Engineer: The target is iron donor protein CyaY from a Rickettsiales endosymbiont of Stachyamoeba lipophora, possibly just one domain of it: MQMNVIAKAKEEIEVLFDLIDAYDEYEVDLTQGILYIETDFGSYVINVHEVMQELWVSSPKTGAHHFKFDIIQQQWITAKNKELRELFTTELNIKF

The starting antibody Fv, with its heavy chain (HC) and light chain (LC) each numbered sequentially, is: VH: EVQLVQSGAEVKKPGESLKISCKGSGYTLTYSSSGWVRQMPGKGLEWMGIIKLGSGSTRYSPSFQGQVTISADKSISTAYLQWSSLKASDTAMYYCARTNGEPKNFQFWGQGTLVTVSS VL: DIQMTQSPSSLSASVGDRVTITCRASQSVLFLLNWYQQKPGKAPKLLIYAADDLQSGVPSRFSGSGSGTDFTLTISSLQPEDFATYYCQQVRRGGLTFGQGTKVEVK

Structure prediction before any mutation:
């Protein structure tokens, strides 16, 4: 079965929602495919950019990040080789 | 040491209102949630709902949505469970519990409040 | 809603036995699964959180494993104080559903 990158991005957003929601510190909301995370240091916005086939993250700590799906590594990676889940591990102090 | 102390046992009649409490002490975490769990005589544990003490954000089990109200007063570290009109089927042990800073789990439990509803 | 089913509902065991209790979710709960012990007349006690993390002060004979839909609590060598009822609990997306419980009794 051929992989659909948009479907994988939506699946990743669902996983992020569920794992981050498990921590009392954060308020999470997933509305119309957009994940919002409220923290005491600002708000995150995570969405799928369908035209670019990217997963976009706006971080209050580090700004905008545009992740492309790396088919070989099966990971979401920026042009600067930053991995999506590592971003959240570092900035939110959560585990995947 | 964290302690959760619940209000005392209640004997009520059907149709009466009731508000029971759960006061925490020794708790230093900025972010925590308080949950309520029912255990009917001889039965298992049933979650009723949970409230984040900081924000007041509340979620209910579908079985209890509209049946009870969960609230909190974070200034005194106290969570509440209330009924507007008790039924005999509300006879049970009611536990409060609180989370720690890990992925949601109930590390801390109150001693339970026995509610008896009979004519 | 995510349903949690424990197996077995009850079991008889002797001190020193290896005891295994399973918990199955109707859909994936990732690793968001806790285990509790409850003795008669007492509040539940947290044993394991996040599927396999042992709570502080809980003896190392207790361990948890699994992810997704299938989870296991293991007591490697049952002790007299371990006769109790055990519950799993899923905590995905604000749900907090308990399994129906497993009673561990003296053989």

Analyst: Every structure and binding outcome here comes from computation rather than experiment.

Engineer: What happens with HC S32A, S57M and K104G together?

Analyst: Predicted binding is greatly reduced. In CDR-H3, glycine keeps the backbone hydrogen bond to target Ala22 but loses the salt bridge from HC Lys104 to target Asp24. HC positions 32 and 57 only graze the target either way, while HC Lys52 loses its bridge to target Glu27. Removing a positive charge beside an acidic loop is a plausible cause, though not an isolated one. The starting design remains the reference.

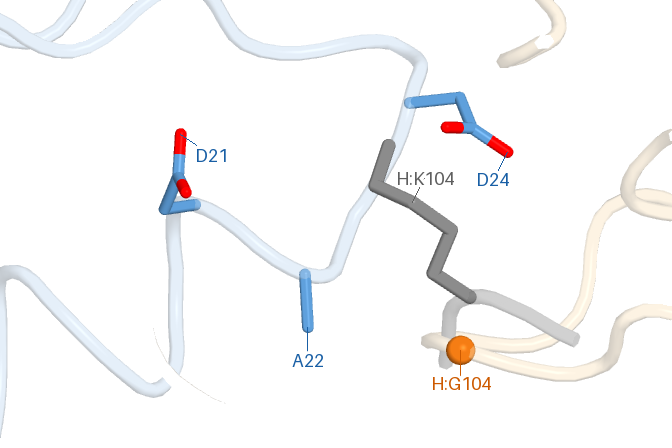
HC K104G near target Asp21, Ala22 and Asp24, with the old side chain gray, the new one orange and target residues blue. Only one of the repeated predictions is pictured each time, with dashes for its possible hydrogen bonds; a bond that most other predictions lack is treated as absent in the text.

Engineer: How does HC S33K, in CDR-H1, fare?

Analyst: It is inferior by the score. HC Ser33 hydrogen-bonds to target Asp24, whereas lysine forms a salt bridge there and reaches the backbone of target Asp21. However, HC Lys104 trades Asp24 for Asp21, and HC Lys52 and Ser55 lose hydrogen bonds to target Tyr26 and Glu27. The longer side chain seems to disturb its neighbors, and the reference stays.

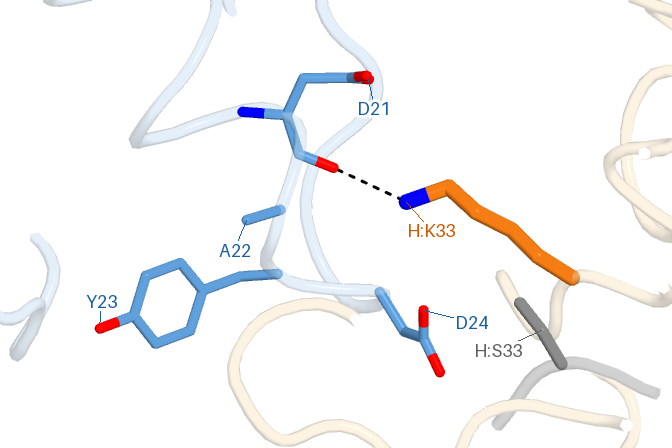
HC S33K beside target Asp21, Ala22, Tyr23 and Asp24.

Engineer: And LC G94N, in CDR-L3?

Analyst: Predicted binding is essentially unchanged, so it is not kept. The glycine only brushes target Asp21, and asparagine makes no lasting contact. HC Lys52 switches from target Glu27 to Asp21 and HC Lys104 loses its Asp24 bridge, which shows that salt bridges can shift with little net effect.

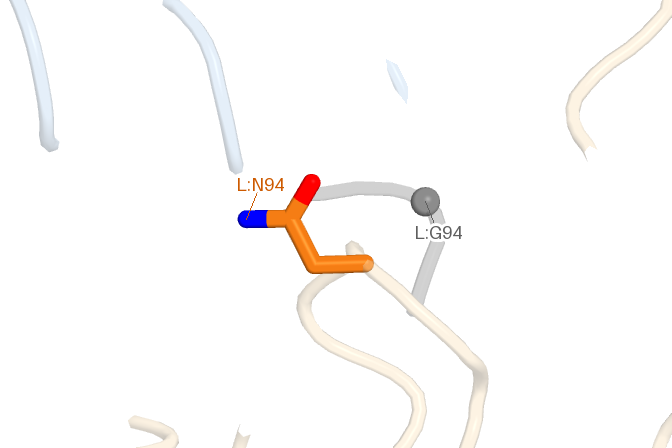
LC G94N, with the old binder laid onto the new pose and no target residue close enough to draw.

Engineer: What about HC E102G and K104R with LC V91I?

Analyst: The modelled interaction gets stronger, and this becomes the reference. HC Arg104 keeps the backbone bond to target Ala22, now rests against that residue, and bridges to target Asp21 instead of Asp24. Its broad guanidinium group may suit this acidic helix end. HC position 102 makes only glancing contact, though removing its negative charge could ease repulsion. LC position 91 has no stable target contact. The credit belongs to the set.

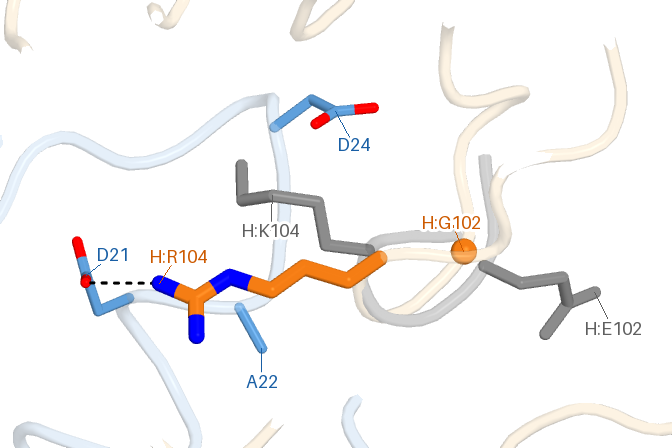
HC K104R and E102G with target Asp21, Ala22 and Asp24.

Engineer: What does HC R104N do from there?

Analyst: This variant is predicted to bind far more weakly and is dropped. Asparagine retains the backbone bond and adds hydrogen bonds to target Ala22 and Asp24, but gives up the Asp21 salt bridge and the packing against Ala22. Taken with the glycine variant, this suggests the position needs a long, positive side chain.

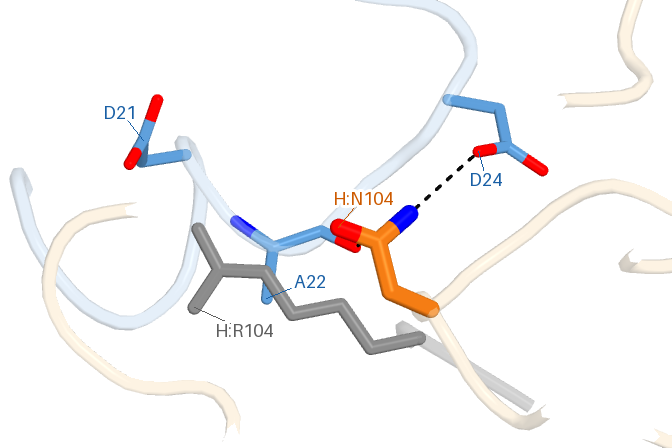
HC R104N next to target Asp21, Ala22 and Asp24.

Engineer: How about LC L32Q, in CDR-L1?

Analyst: The modelled interaction gets much weaker, so leucine stays. Both side chains lie against target Leu19, on a helix, and no contact is lost. The likely difference is chemical: a polar amide is a poor partner for a hydrophobic side chain and is costly to shield from water.

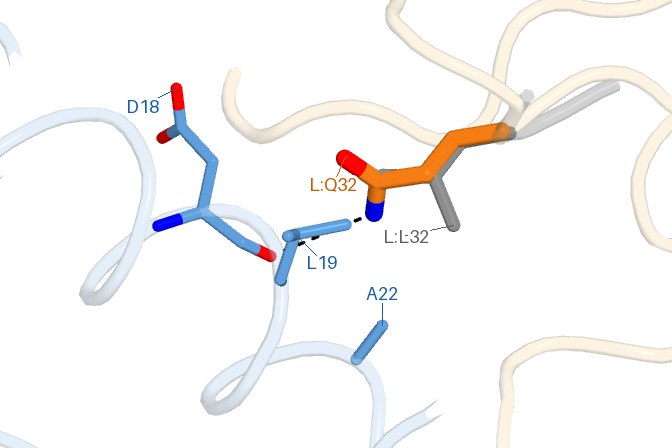
LC L32Q with target Asp18, Leu19 and Ala22.

Engineer: Suppose HC S55N and G102M are combined with LC D53L?

Analyst: Predicted binding is reduced, and the reference holds. In CDR-H2, HC Asn55 keeps the serine's hydrogen bond to target Glu27 but not its close packing. HC Met102 touches as little as glycine does. In CDR-L2, leucine removes the salt bridge between LC Asp53 and target Lys95, a reasonable suspect among these changes.

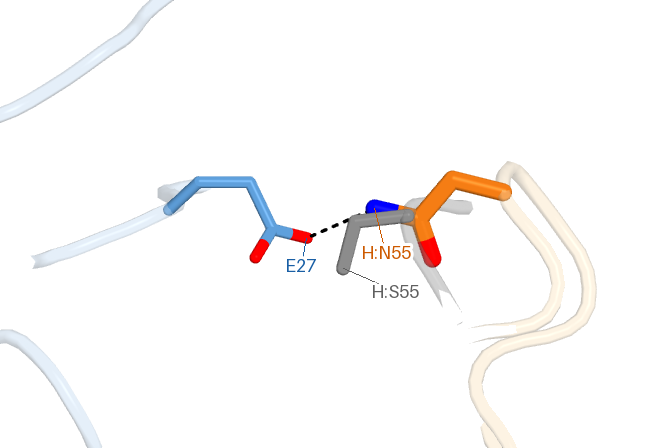
HC S55N beside target Glu27.

Engineer: What comes of HC S57H and P103L with LC R93N?

Analyst: The combination is inferior by the score and is set aside. LC Arg93 lies against target Asp18 and forms a salt bridge with it, while the short, neutral asparagine only skims that helix. HC Leu103 adds target Ala22 to the proline's contact with Tyr23, and HC position 57 stays marginal. The lost charge pair may outweigh the added packing.

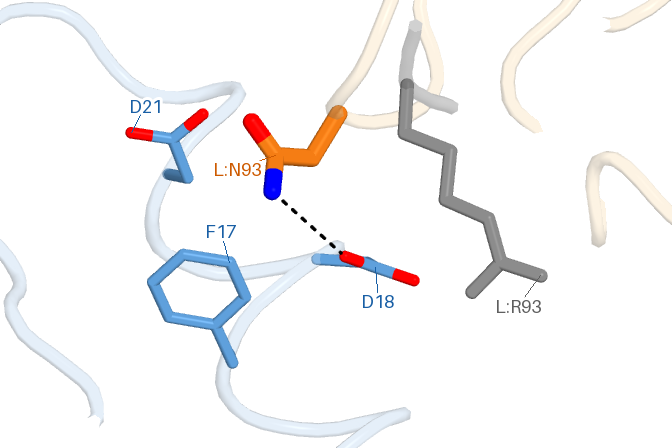
LC R93N near target Phe17, Asp18 and Asp21.

Engineer: And HC T99I with LC L30I and R92K?

Analyst: That variant is predicted to bind more weakly, so none is kept. LC Ile30 still meets target Leu19, and LC Lys92 preserves the bridge to target Asp18. In CDR-H3, though, isoleucine replaces the hydrogen bond from HC Thr99 to target Asp24 with nonpolar contact. Covering a carboxylate while removing its partner is usually unfavorable, although the LC mutations may also contribute.

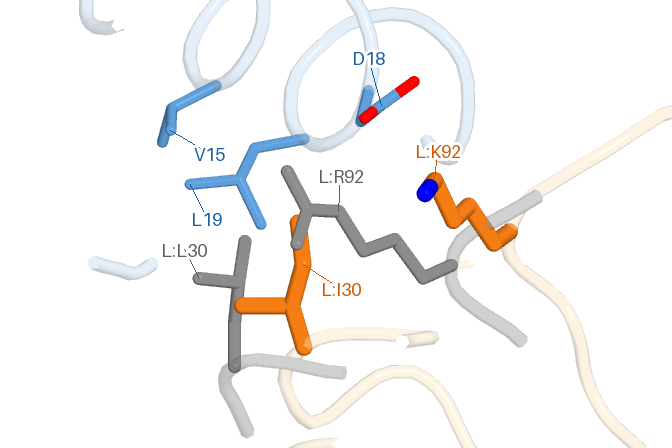
LC R92K and L30I with target Val15, Asp18 and Leu19.

Engineer: What is the result of LC L32G?

Analyst: Predicted binding is sharply reduced, and the reference is retained. Glycine has no side chain to reach target Leu19, so that contact disappears. Together with the glutamine result, this suggests the site needs both bulk and hydrophobicity.

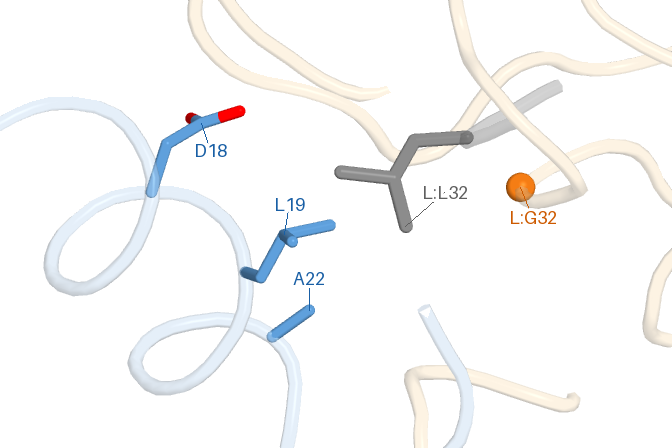
LC L32G alongside target Asp18, Leu19 and Ala22.

Engineer: What about HC F106Y, in CDR-H3?

Analyst: By the score it is about level with the reference, which stays. Neither ring makes sustained contact with the target, so the added hydroxyl has no evident partner there. HC Lys52 moves from target Asp21 to Glu27 without a clear effect.

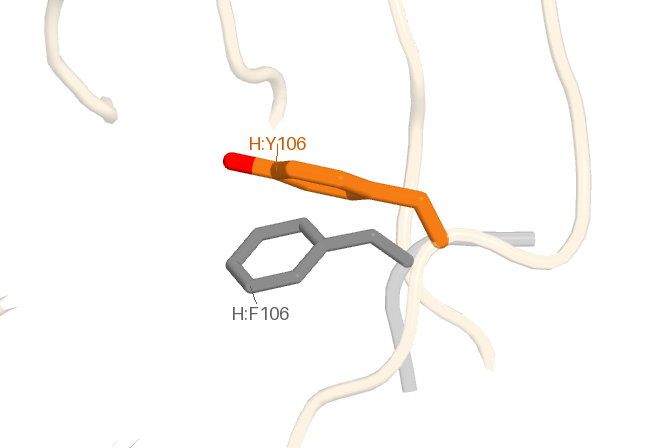
HC F106Y, with no target residue near enough to draw.

Engineer: And HC G101N, in the same loop?

Analyst: The modelled interaction is about as strong as before, and glycine stays. It only grazes target Asp24 and Glu25, while asparagine forms no persistent contact, so little is gained or lost.

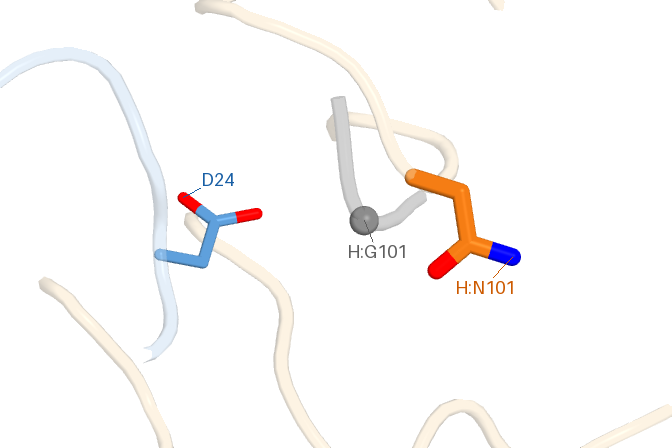
HC G101N near target Asp24.

Engineer: How do HC S57D, G102S and P103R do together?

Analyst: They are far inferior by the score and are discarded. HC Arg103 still lies against target Tyr23 but finds no salt bridge, and HC Ser102 touches only lightly. HC Asp57 loses the serine's faint contact with target Glu27, and HC Lys52 loses backbone bonds to target Asp21 and Tyr23. Charge repulsion or loss of proline's rigidity could matter, but the contacts do not explain so large a drop.

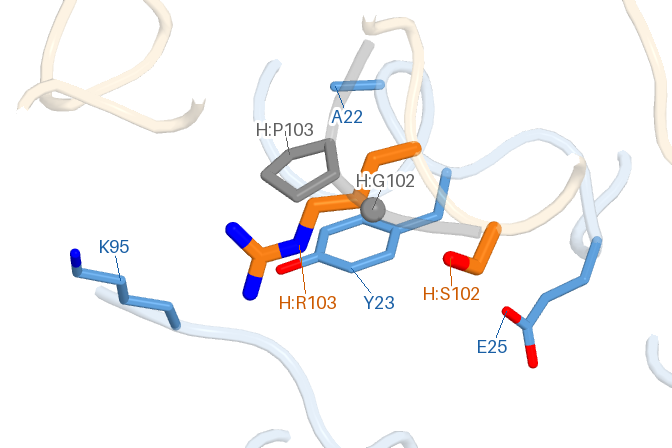
HC P103R and G102S with target Ala22, Tyr23, Glu25 and Lys95.

Engineer: What does LC F31I, in CDR-L1, give?

Analyst: Predicted binding is improved, making this the new reference. Isoleucine contacts the same target residues as phenylalanine: Leu19, Lys95 and Phe96. LC Ala50 now also settles against Lys95, and the HC Gly101 backbone gains a hydrogen bond to target Asp24. The smaller hydrophobic side chain may let the surfaces fit more closely.

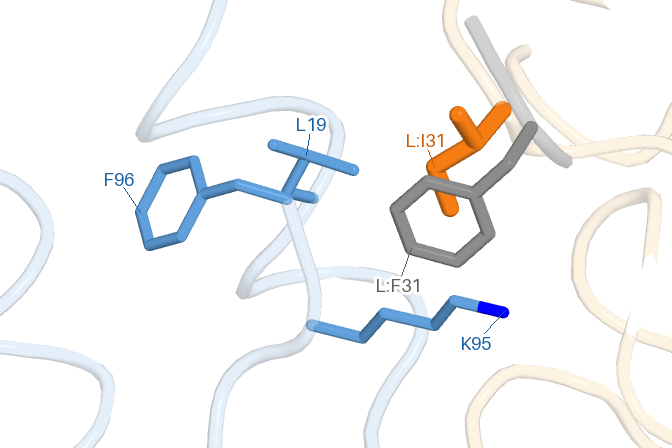
LC F31I among target Leu19, Lys95 and Phe96.

Engineer: What about HC Q107D with LC R93K and G95P?

Analyst: This variant is predicted to bind more tightly and takes over as the reference. LC Lys93 preserves the bridge to target Asp18, while HC position 107 and LC position 95 have no stable target contact before or after. HC Tyr31 gains packing with target Asp40 and HC Arg104 bonds to the Asp21 backbone, though HC Ser55 and Gly101 lose hydrogen bonds. Proline might stiffen CDR-L3, but the contacts single out no cause.

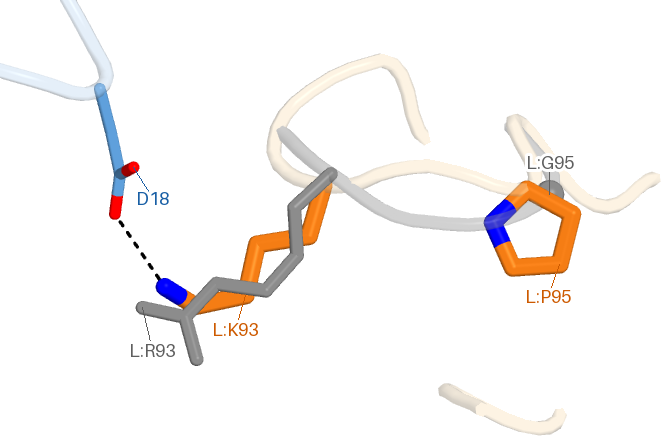
LC R93K and G95P with target Asp18.

Engineer: How does HC Y31D fare with LC L30Y and D53N?

Analyst: The modelled interaction becomes far weaker, so the reference stands. HC Tyr31 covers target Asp24, Glu25 and Asp40 and hydrogen-bonds to Asp40. Aspartate loses nearly all of that and puts a negative charge near those acids. LC Tyr30 keeps target Val15 but loses Leu19, LC Asn53 loses the bridge to target Lys95, and LC Ile31 slips off both Leu19 and Lys95. Any of these could contribute.

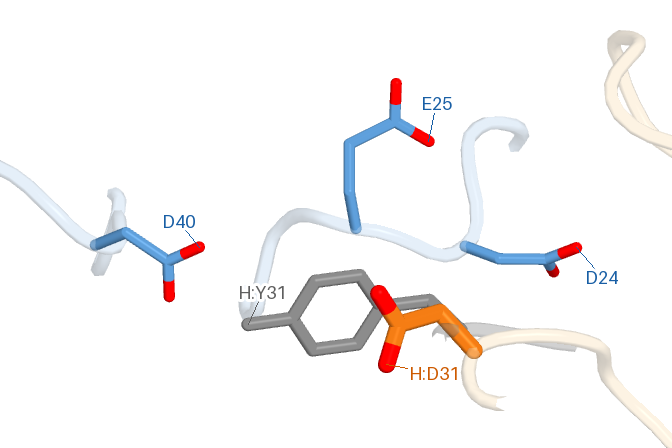
HC Y31D near target Asp24, Glu25 and Asp40.

Engineer: And HC S33R, S55G and G102R?

Analyst: Predicted binding is reduced, and they are not adopted. HC Arg33 and Arg102 form salt bridges with target Asp24 and Glu25, respectively, while HC Gly55 gives up a faint contact with target Glu27. Meanwhile HC Lys52 loses its bond to the target Tyr26 backbone, and HC Tyr31 its packing with Asp40. As with lysine, a long side chain at HC position 33 may crowd its neighbors.

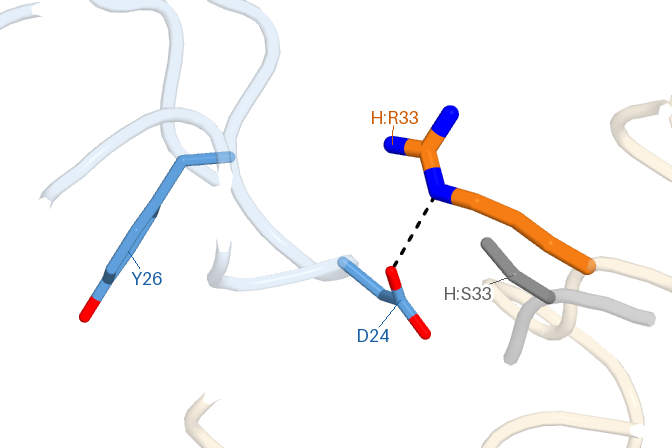
HC S33R beside target Asp24 and Tyr26.

Engineer: Which design is best overall?

Analyst: The one carrying HC E102G, K104R and Q107D with LC F31I, V91I, R93K and G95P. It is far superior to the start by the score, and its predicted interface is confident: VH: EVQLVQSGAEVKKPGESLKISCKGSGYTLTYSSSGWVRQMPGKGLEWMGIIKLGSGSTRYSPSFQGQVTISADKSISTAYLQWSSLKASDTAMYYCARTNGGPRNFDFWGQGTLVTVSS VL: DIQMTQSPSSLSASVGDRVTITCRASQSVLILLNWYQQKPGKAPKLLIYAADDLQSGVPSRFSGSGSGTDFTLTISSLQPEDFATYYCQQIRKGPLTFGQGTKVEVK

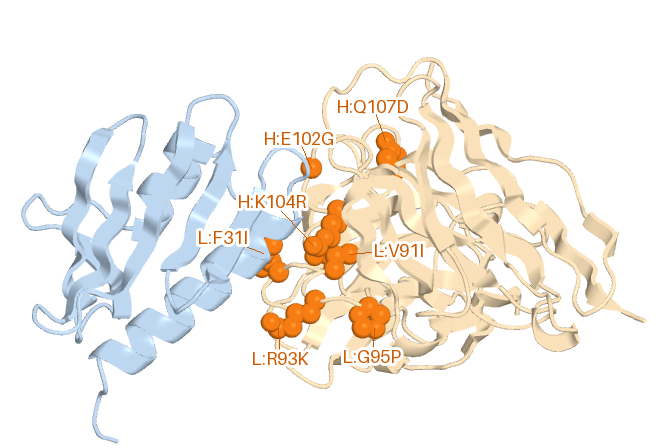
The whole final complex, with the target pale blue, the binder pale orange and side chains that differ from the start as orange spheres.

Engineer: So what does this target want from a binder?

Analyst: The predictions favor aliphatic side chains around target Leu19, with leucine at LC positions 30 and 32 and isoleucine at 31. Around that patch they favor complementary charges: HC Arg104 and Arg59 at target Asp21, LC Arg92 and Lys93 at Asp18, HC Lys52 near Glu27, and LC Asp52 and Asp53 at Lys95. Target Asp24 appears best served by the small hydroxyl side chains of HC Ser33 and Thr99, with HC Tyr31 reaching across to Asp40 and HC Pro103 against Tyr23.

The clearest things to avoid, by these predictions, are glutamine or glycine at LC position 32, a short neutral residue at HC position 104, and a long basic one at HC position 33. Less certainly, since these mutations come in groups, the predictions disfavor removing the charge at LC positions 53 or 93, or placing aspartate at HC position 31. Even on this acidic surface, an added salt bridge does not ensure tighter predicted binding.